# Side-chain swaps in a minibinder against a DUF3806 domain

A proline in a loop between helices marked the site examined on the target, a DUF3806 domain-containing protein from Propionibacteriaceae. A 77-residue minibinder lay across this loop and the neighboring helices, making contact through its own first and third helices. All structures and effects reported here were computed by prediction rather than measured.

Target sequence: MVEPGTSNQQIVELDDGQRDWLDQLLVTAAEQGIDTDVDRLAAFFEEYRSEWFAMPDAERPDPNPLITVCGAAMGRLLADELRLRWVVLHDDLGTDLALVDIDPQPMQATFFPLELVGRRWTDDEPDDLAPIFHTLAGQVREMRANPR

Starting binder sequence: MKKLSKMKKFFIIMKKFEELAKTVEDLEEFEEELGEWLSEFFDEVPEESDKDEEELLEFFYFFYLLGILYYAEKKKQ

Modelled complex:
């Protein structure tokens, strides 16, 4: 579970451009089947990541489009598993695509899937995406069952 | 050119996004040039004597869409 900023954040609905962009990310993810199967997403992500890091720096392409597609896929998987919805969170630093609970909850779950996946690309967060997905889903379920 | 692995081919395509983005004027030109280049790229590097035409089309569309996403992101700046 990503801890959101606790002040100055505003939940806003996606505008048409943001929705079209997200839809295109998800259609692109679907071409590889990574938006409906977390194990397939994890294998896809790690295969590309490991090969990218094995390349000489000068030969490495910008990985961002691939990372972003994987982030959207992770977001769809989380949203389906936990009944979350896409929103935009505004704060002083900018705009972030996020997932929040569809139904009212005692403690709202909030995720930033694009950032979550992007951090795993950089070697700062070496864990595989599938264990991360299951850990996050478990944490949300525990939070919902034992509200504080 | 070495075509050792599927992933090496994919990264060659992703580097092409960067080259094209420097030379085209808009999204429509990017789409046209990318589509033409991808068609030639996949024709010149057949997989197992082209036994999986459906698989080749899936990769073609994936990278075509990925390239469009790349271009749109670069032009938001």
């Amino acid at each position: 579970m990503v801890e959101p900023g606790t002040s100055n954040q505003q939940i806003v609905e996606l505008d048409d451009g943001q929705r079209d962009w997200l839809d295109q990310l998800l259609v692109t993810a679907a071409e590889q089947g990574i938006d409906t199967d977390v194990d397939r997403l994890a294998a896809f992500f790690e295969e590309y990541r490991s090969e990218w890091f094995a390349m000489p720096d000068a030969e490495r392409p910008d990985p961002n489009p691939l990372i972003t597609v994987c982030g959207a896929a992770m977001g769809r998987l989380l949203a389906d598993e936990l009944r979350l919805r896409w929103v935009v969170l505004h704060d002083d630093l900018g705009t972030d695509l996020a997932l929040v609970d569809i139904d009212p909850q005692p403690m709202q779950a909030t995720f930033f899937p694009l950032e979550l996946v992007g951090r795993r690309w950089t070697d700062d967060e070496p864990d595989d995406l599938a264990p991360i997905f299951h850990t996050l889903a478990g944490q949300v379920r525990e939070m919902r069952a034992n509200p504080r | 050119m070495k075509k050792l692995s599927k992933m090496k081919k994919f990264f060659i395509i992703m580097k092409k996004f960067e080259e094209l983005a420097k030379t085209v004027e808009d999204l429509e030109e990017f789409e046209e040039e990318l589509g033409e280049w991808l068609s030639e790229f996949f024709d010149e590097v057949p997989e197992e004597s082209d036994k999986d035409e459906e698989e080749l089309l899936e990769f073609f569309y994936f990278f075509y869409l990925l390239g469009i996403l790349y271009y749109a992101e670069k032009k938001k700046q």

Each variant carried one swap in the binder and was compared with the current lead, the best design up to that point.

## Helix 1 and the start of the helix 3 contact face

M7P replaced a binder methionine that rested against target E47, Y48 and E51. Relative to the starting design, the predicted binding outcome was a loss. Proline kept the same neighbors, so the cost may have come from its poor fit in a helix or from losing methionine's flexible reach.

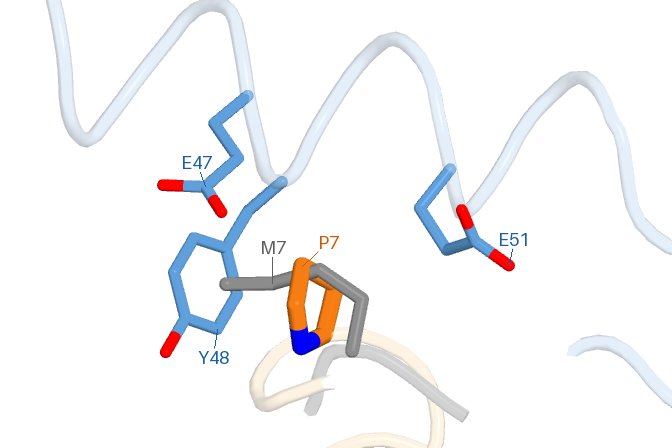
M7P, with the old side chain in gray, the new one in orange, and target E47, Y48 and E51 in blue. Only one of the repeated predictions is pictured each time, with dashes for its possible hydrogen bonds; the discussion ignores those that don't recur across predictions.

F62K put a lysine in place of a ring that contacted target T28, E31, Q32 and F44. The variant's predicted affinity decreased. Lysine formed a salt bridge with target E31, but lost Q32 and F44, and the binder shifted. The charge pair apparently could not make up for the aromatic packing.

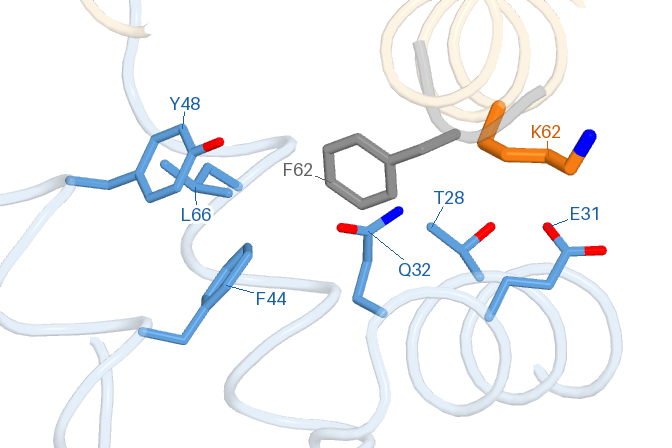
F62K beside target T28, E31, Q32 and F44.

K15A shortened a lysine that lay along target E59 and P61. The computed outcome for engagement of the target was a loss. Alanine only grazed P61, and binder E18 lost its hydrogen bond to the target D62 backbone. Lysine's long hydrocarbon stem had probably supplied useful packing.

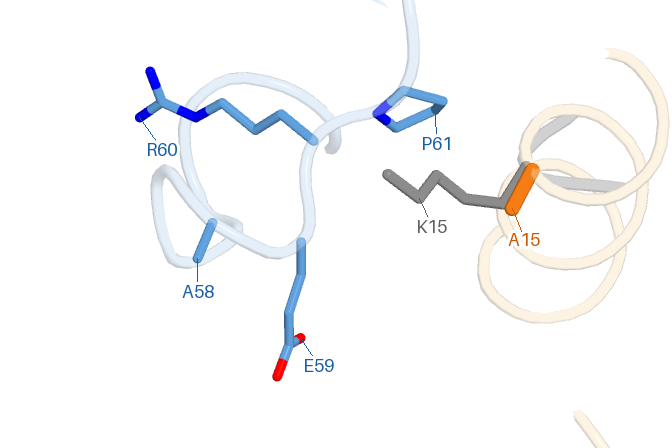
K15A near target A58, E59, R60 and P61.

F63N exchanged a phenylalanine that only brushed target Y48 for a small polar residue. Against the starting design, the predicted result was a gain, and this variant became the current lead. Asparagine made no consistent target contact. Elsewhere, binder K6 gained a hydrogen bond to target Q32, while binder K74 lost its salt bridge to target D62. These changes did not clearly explain the benefit.

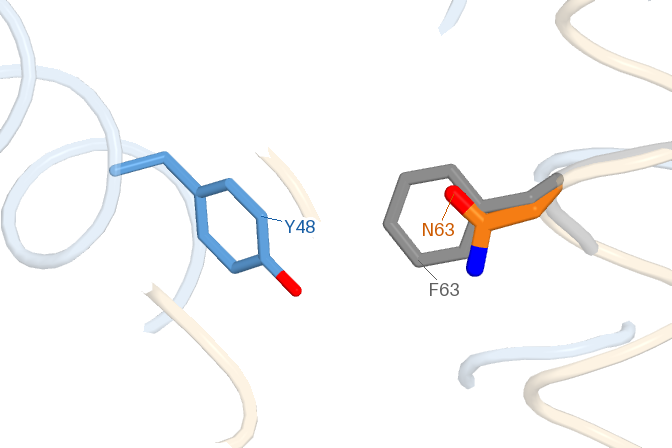
F63N with target Y48.

F62L substituted leucine for the ring, which in the current lead touched target T28, Q32 and F44. Predicted affinity decreased sharply. The binder could no longer be placed reliably on the target, suggesting that hydrophobic character without the ring's size and shape was insufficient here.

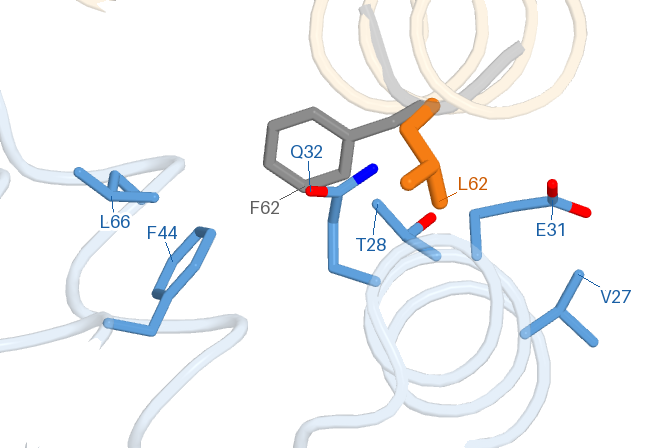
F62L laid onto the earlier design's pose, near target T28, Q32 and F44.

F11N replaced a phenylalanine nestled among target E51, W52, M55 and P61. The modelled effect on engagement was a loss. Of those partners, asparagine retained only M55, probably being too small and polar for this largely hydrophobic hollow.

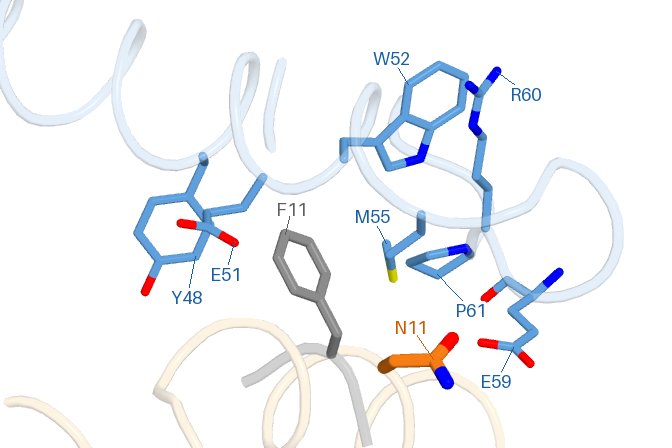
F11N among target E51, W52, M55 and P61.

## Helix 3 over target T28 and P65

L69V shortened a binder leucine that contacted target Q24, L25 and T28. The predicted binding outcome was a gain over the current lead, and the swap was carried forward with F63N. Valine kept target L25 and picked up target P65 and V69. Binder I68 also reached target Q24, binder E73 hydrogen-bonded to target T68, and binder K6 paired with target E47. The smaller side chain may have let the helix settle more favorably.

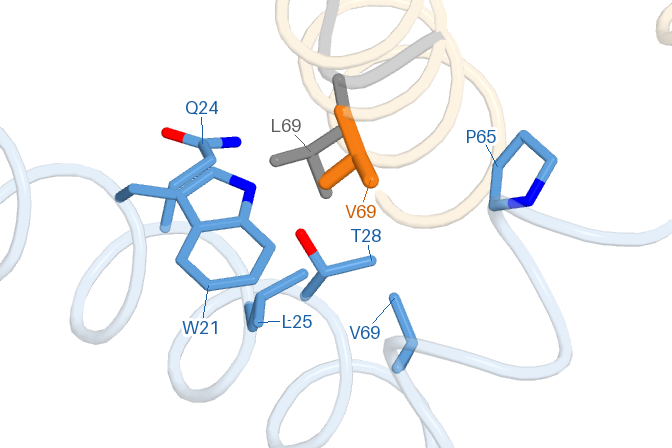
L69V with target Q24, L25, T28, P65 and V69.

L66M lengthened a binder side chain that sat against target T28 and P65. The variant's computed affinity fell steeply. Methionine kept both partners and added target L66 and V69, although the distant salt bridge from binder K6 to target E47 disappeared. The local contacts did not explain the drop; leucine's compact shape may simply have fitted better.

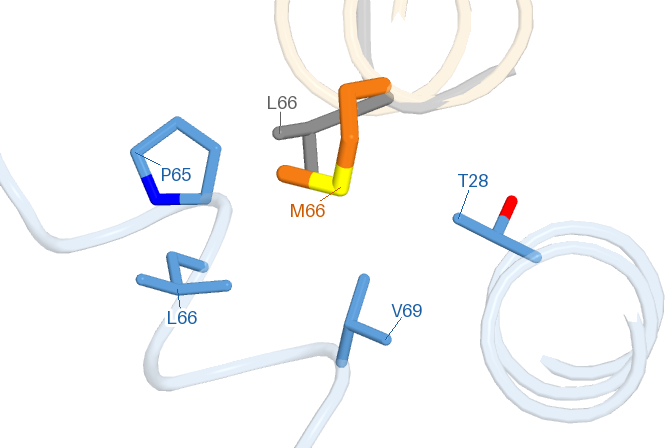
L66M against target T28, P65, L66 and V69.

## Helix 1 along target Y48, W52 and P61

F11W enlarged the ring held by target E51, W52, M55 and P61. The outcome for engagement was a large predicted loss. Tryptophan retained these neighbors and also touched target Y48, P63, L66 and W121. The added contacts may have reflected crowding in a space better matched to phenylalanine.

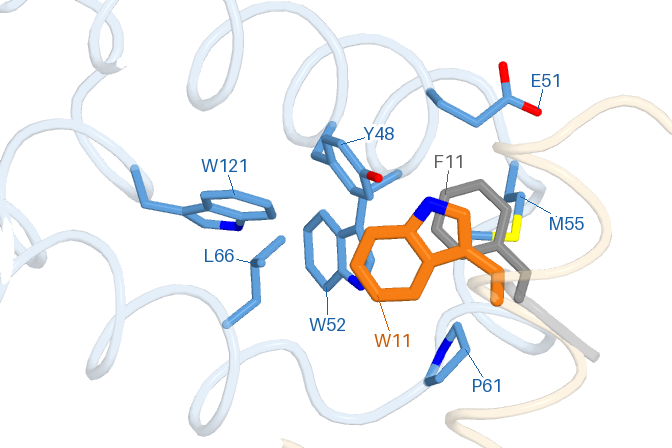
F11W among target Y48, W52, M55, P61 and W121.

K15I placed a branched hydrophobic residue where lysine ran alongside target E59 and P61. Compared with the current lead, binding was predicted to weaken. Isoleucine made only glancing contact with either residue. Like alanine, it lacked lysine's reach and positive charge, both plausibly useful beside an acidic loop.

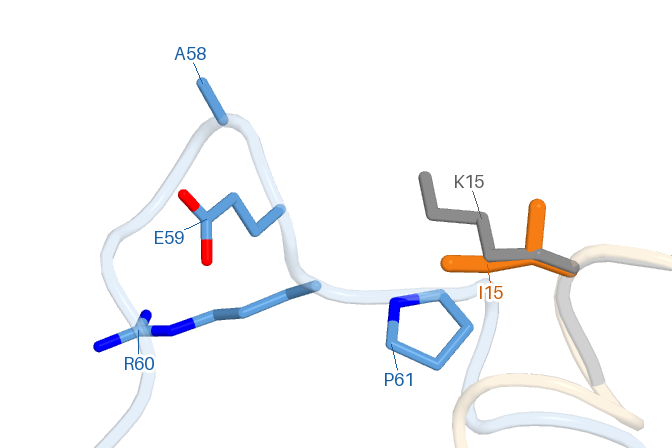
K15I beside target E59, R60 and P61.

K15W replaced the same lysine, against target E59 and P61, with a bulky aromatic residue. Expected affinity decreased greatly. Tryptophan contacted target E59, R60 and P61 and hydrogen-bonded to the E59 backbone, while binder E18 lost its bond to target D62. The loop seemed to suit a slender, charged side chain better than a broad ring.

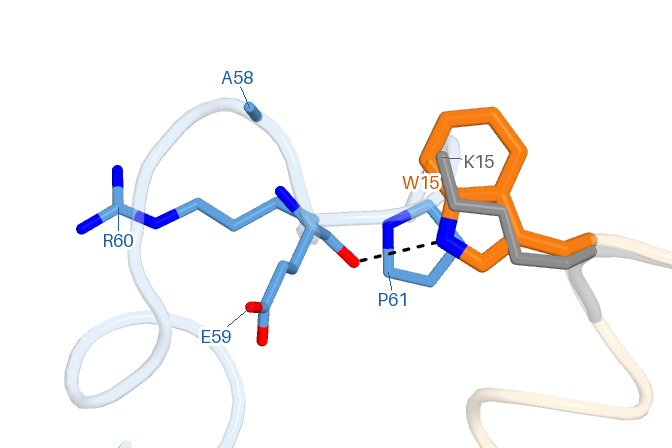
K15W with target A58, E59, R60 and P61.

M7I introduced branching at the methionine that touched target E47, Y48 and E51. The computed consequence for engagement was a loss. Isoleucine had the same partners, but the salt bridge from neighboring binder K6 to target E47 was gone. Together with M7P, this suggested a preference for a flexible, helix-friendly residue.

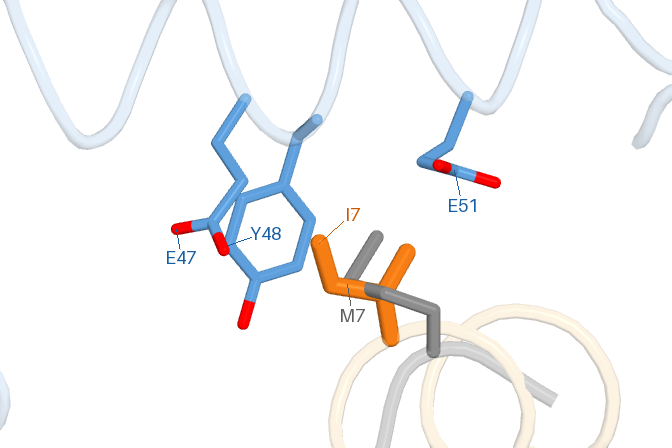
M7I against target E47, Y48 and E51.

F11Y added a hydroxyl to the ring lying among target E51, W52, M55 and P61. The predicted binding outcome was a large loss against the current lead. Tyrosine preserved those contacts and added a hydrogen bond to the target Y48 backbone. Accommodating the hydroxyl and stripping away its water may have cost more than the bond returned.

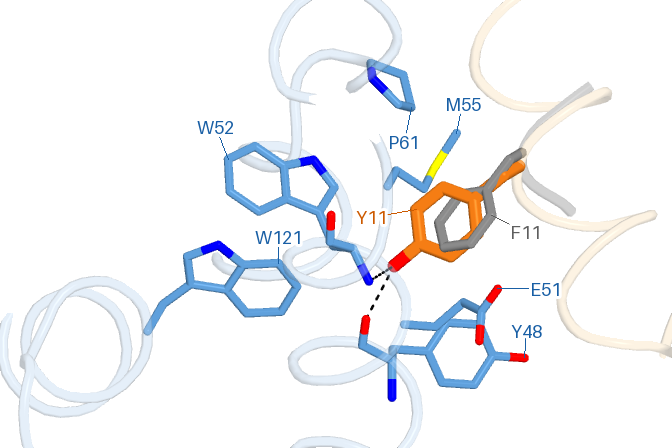
F11Y among target Y48, E51, W52, M55 and P61.

## The length of helix 3

L65I altered a leucine that contacted target V27 and T28 and formed a backbone hydrogen bond with target Q24. The variant's predicted affinity dropped sharply. No dependable bound arrangement emerged, so new contacts could not be assigned. Moving the branch point next to the backbone may have disturbed the close approach of the helices.

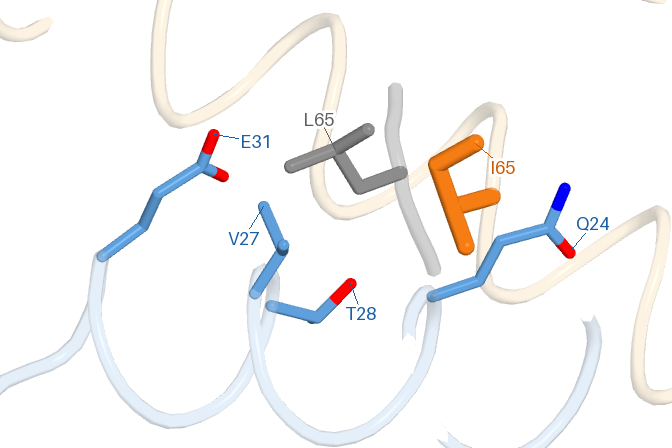
L65I near target Q24, V27, T28 and E31.

E73M replaced a glutamate that touched and hydrogen-bonded to target T68. The modelled outcome for engagement was an improvement, and the swap joined F63N and L69V in the current lead. Methionine gave up the hydrogen bond but spread across target N64, P65 and T68. Broader nonpolar packing probably helped, as may the removal of a negative charge facing an acidic target.

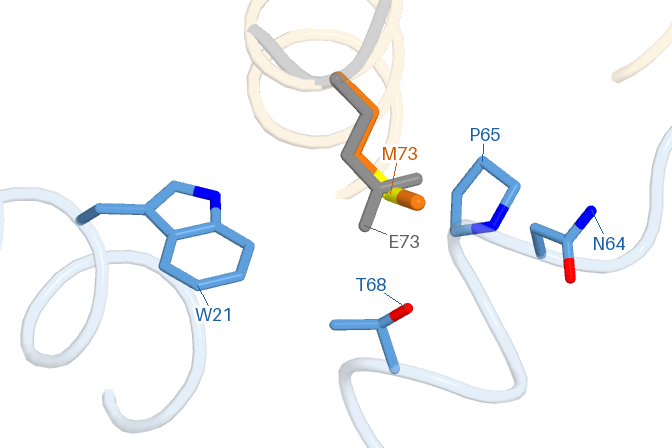
E73M with target W21, N64, P65 and T68.

F62K was then made in this new background, where the ring rested on target T28, Q32 and F44. Relative to the current lead, the predicted result was a large loss. Lysine touched only Q32 and formed no salt bridge this time, and binder L65 lost its backbone bond with target Q24. This again pointed to a need for the ring.

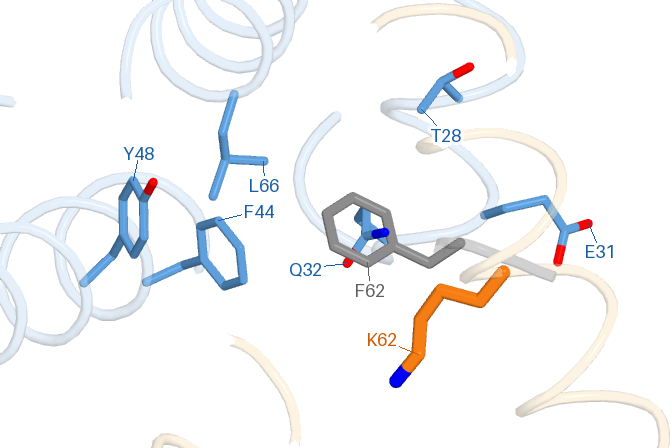
F62K with target T28, E31, Q32 and F44.

I68P put proline at a helical position that leaned on target Q24. Computed affinity decreased markedly. Proline scarcely reached Q24, and the binder moved, separating its Y61 from target E31 and its F62 from target Q32 and F44. Lacking a backbone amide hydrogen, proline likely distorted the helix that presented these rings.

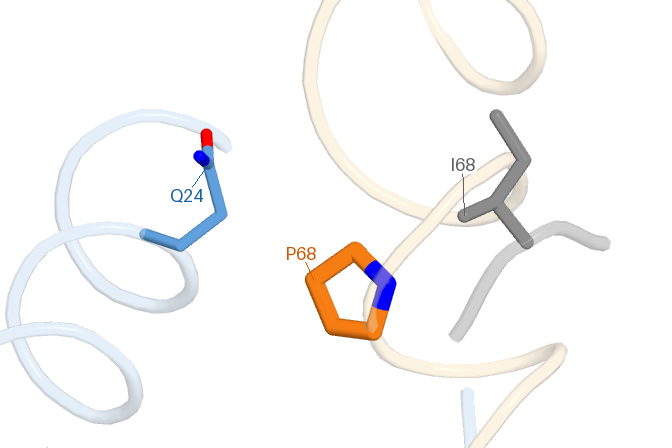
I68P beside target Q24, with the old binder laid onto the new pose.

V69I added a carbon to the binder valine that contacted target L25, P65 and V69. Predicted engagement was essentially unchanged, and valine was retained. Isoleucine touched target Q24, L25, T28 and P65, while nearby binder residues lost contacts with Q24 and T28. The gains and losses may have offset each other.

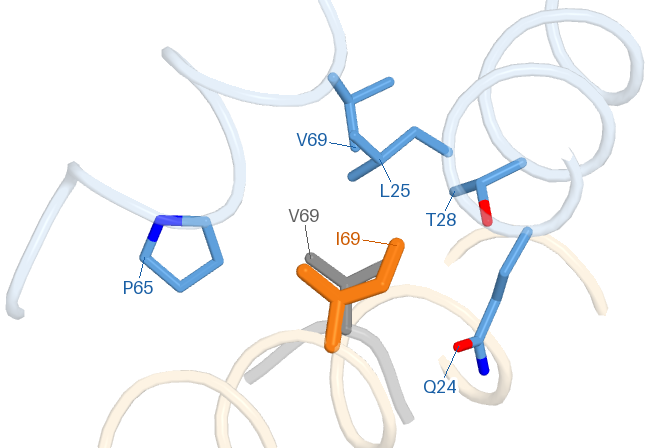
V69I among target Q24, L25, T28, P65 and V69.

M73I exchanged the methionine lying over target N64, P65 and T68 for a branched residue. The predicted binding outcome was a wash, and the current lead kept methionine. Isoleucine contacted target W21 and P65, and binder E18 and K74 regained polar contacts with target D62. The position appeared to accept more than one hydrophobic shape.

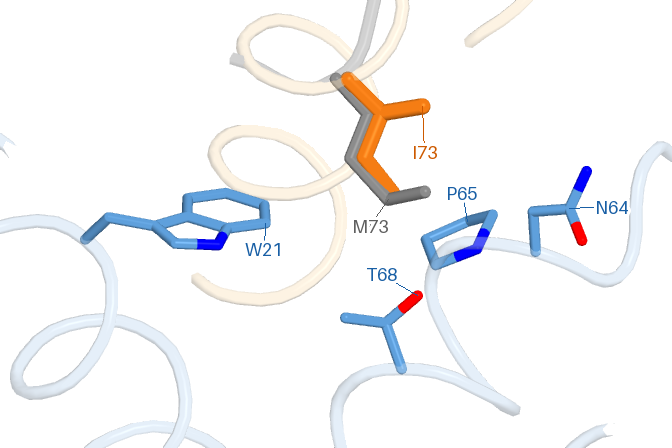
M73I near target W21, N64, P65 and T68.

## The interface as a whole

The best design combined F63N, L69V and E73M. Its interface was modelled with confidence, and its predicted binding was far better than that of the starting design.

Final binder sequence: MKKLSKMKKFFIIMKKFEELAKTVEDLEEFEEELGEWLSEFFDEVPEESDKDEEELLEFFYFNYLLGIVYYAMKKKQ

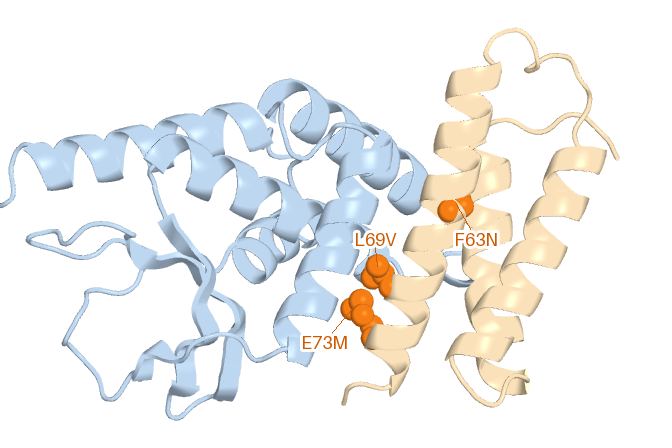
The final complex, with the target in pale blue, the binder in pale orange, and side chains that differ from the start as orange spheres.

On binder helix 1, the predictions favored phenylalanine at position 11 against target W52, M55 and P61, where smaller, larger and hydroxylated replacements all fared worse. They also favored a flexible methionine at position 7 over target Y48, and a long, charged lysine at position 15 along target E59 and P61.

On binder helix 3, they favored phenylalanine at position 62 against target T28, Q32 and F44, with leucines at positions 65 and 66 around target T28. Even conservative swaps at these positions brought large predicted losses. There was more latitude at binder position 69, where valine or isoleucine suited target L25 and P65, and at position 73, where methionine or isoleucine served near target P65. Binder position 63, hardly in contact, did better as asparagine than as phenylalanine.

The predictions argued against proline within either contact helix, against trading the interface phenylalanines for polar or charged residues, and against adding bulk merely to touch more of the target. They favored closely fitted nonpolar side chains, and a new hydrogen bond or salt bridge did not appear to compensate for losing that fit.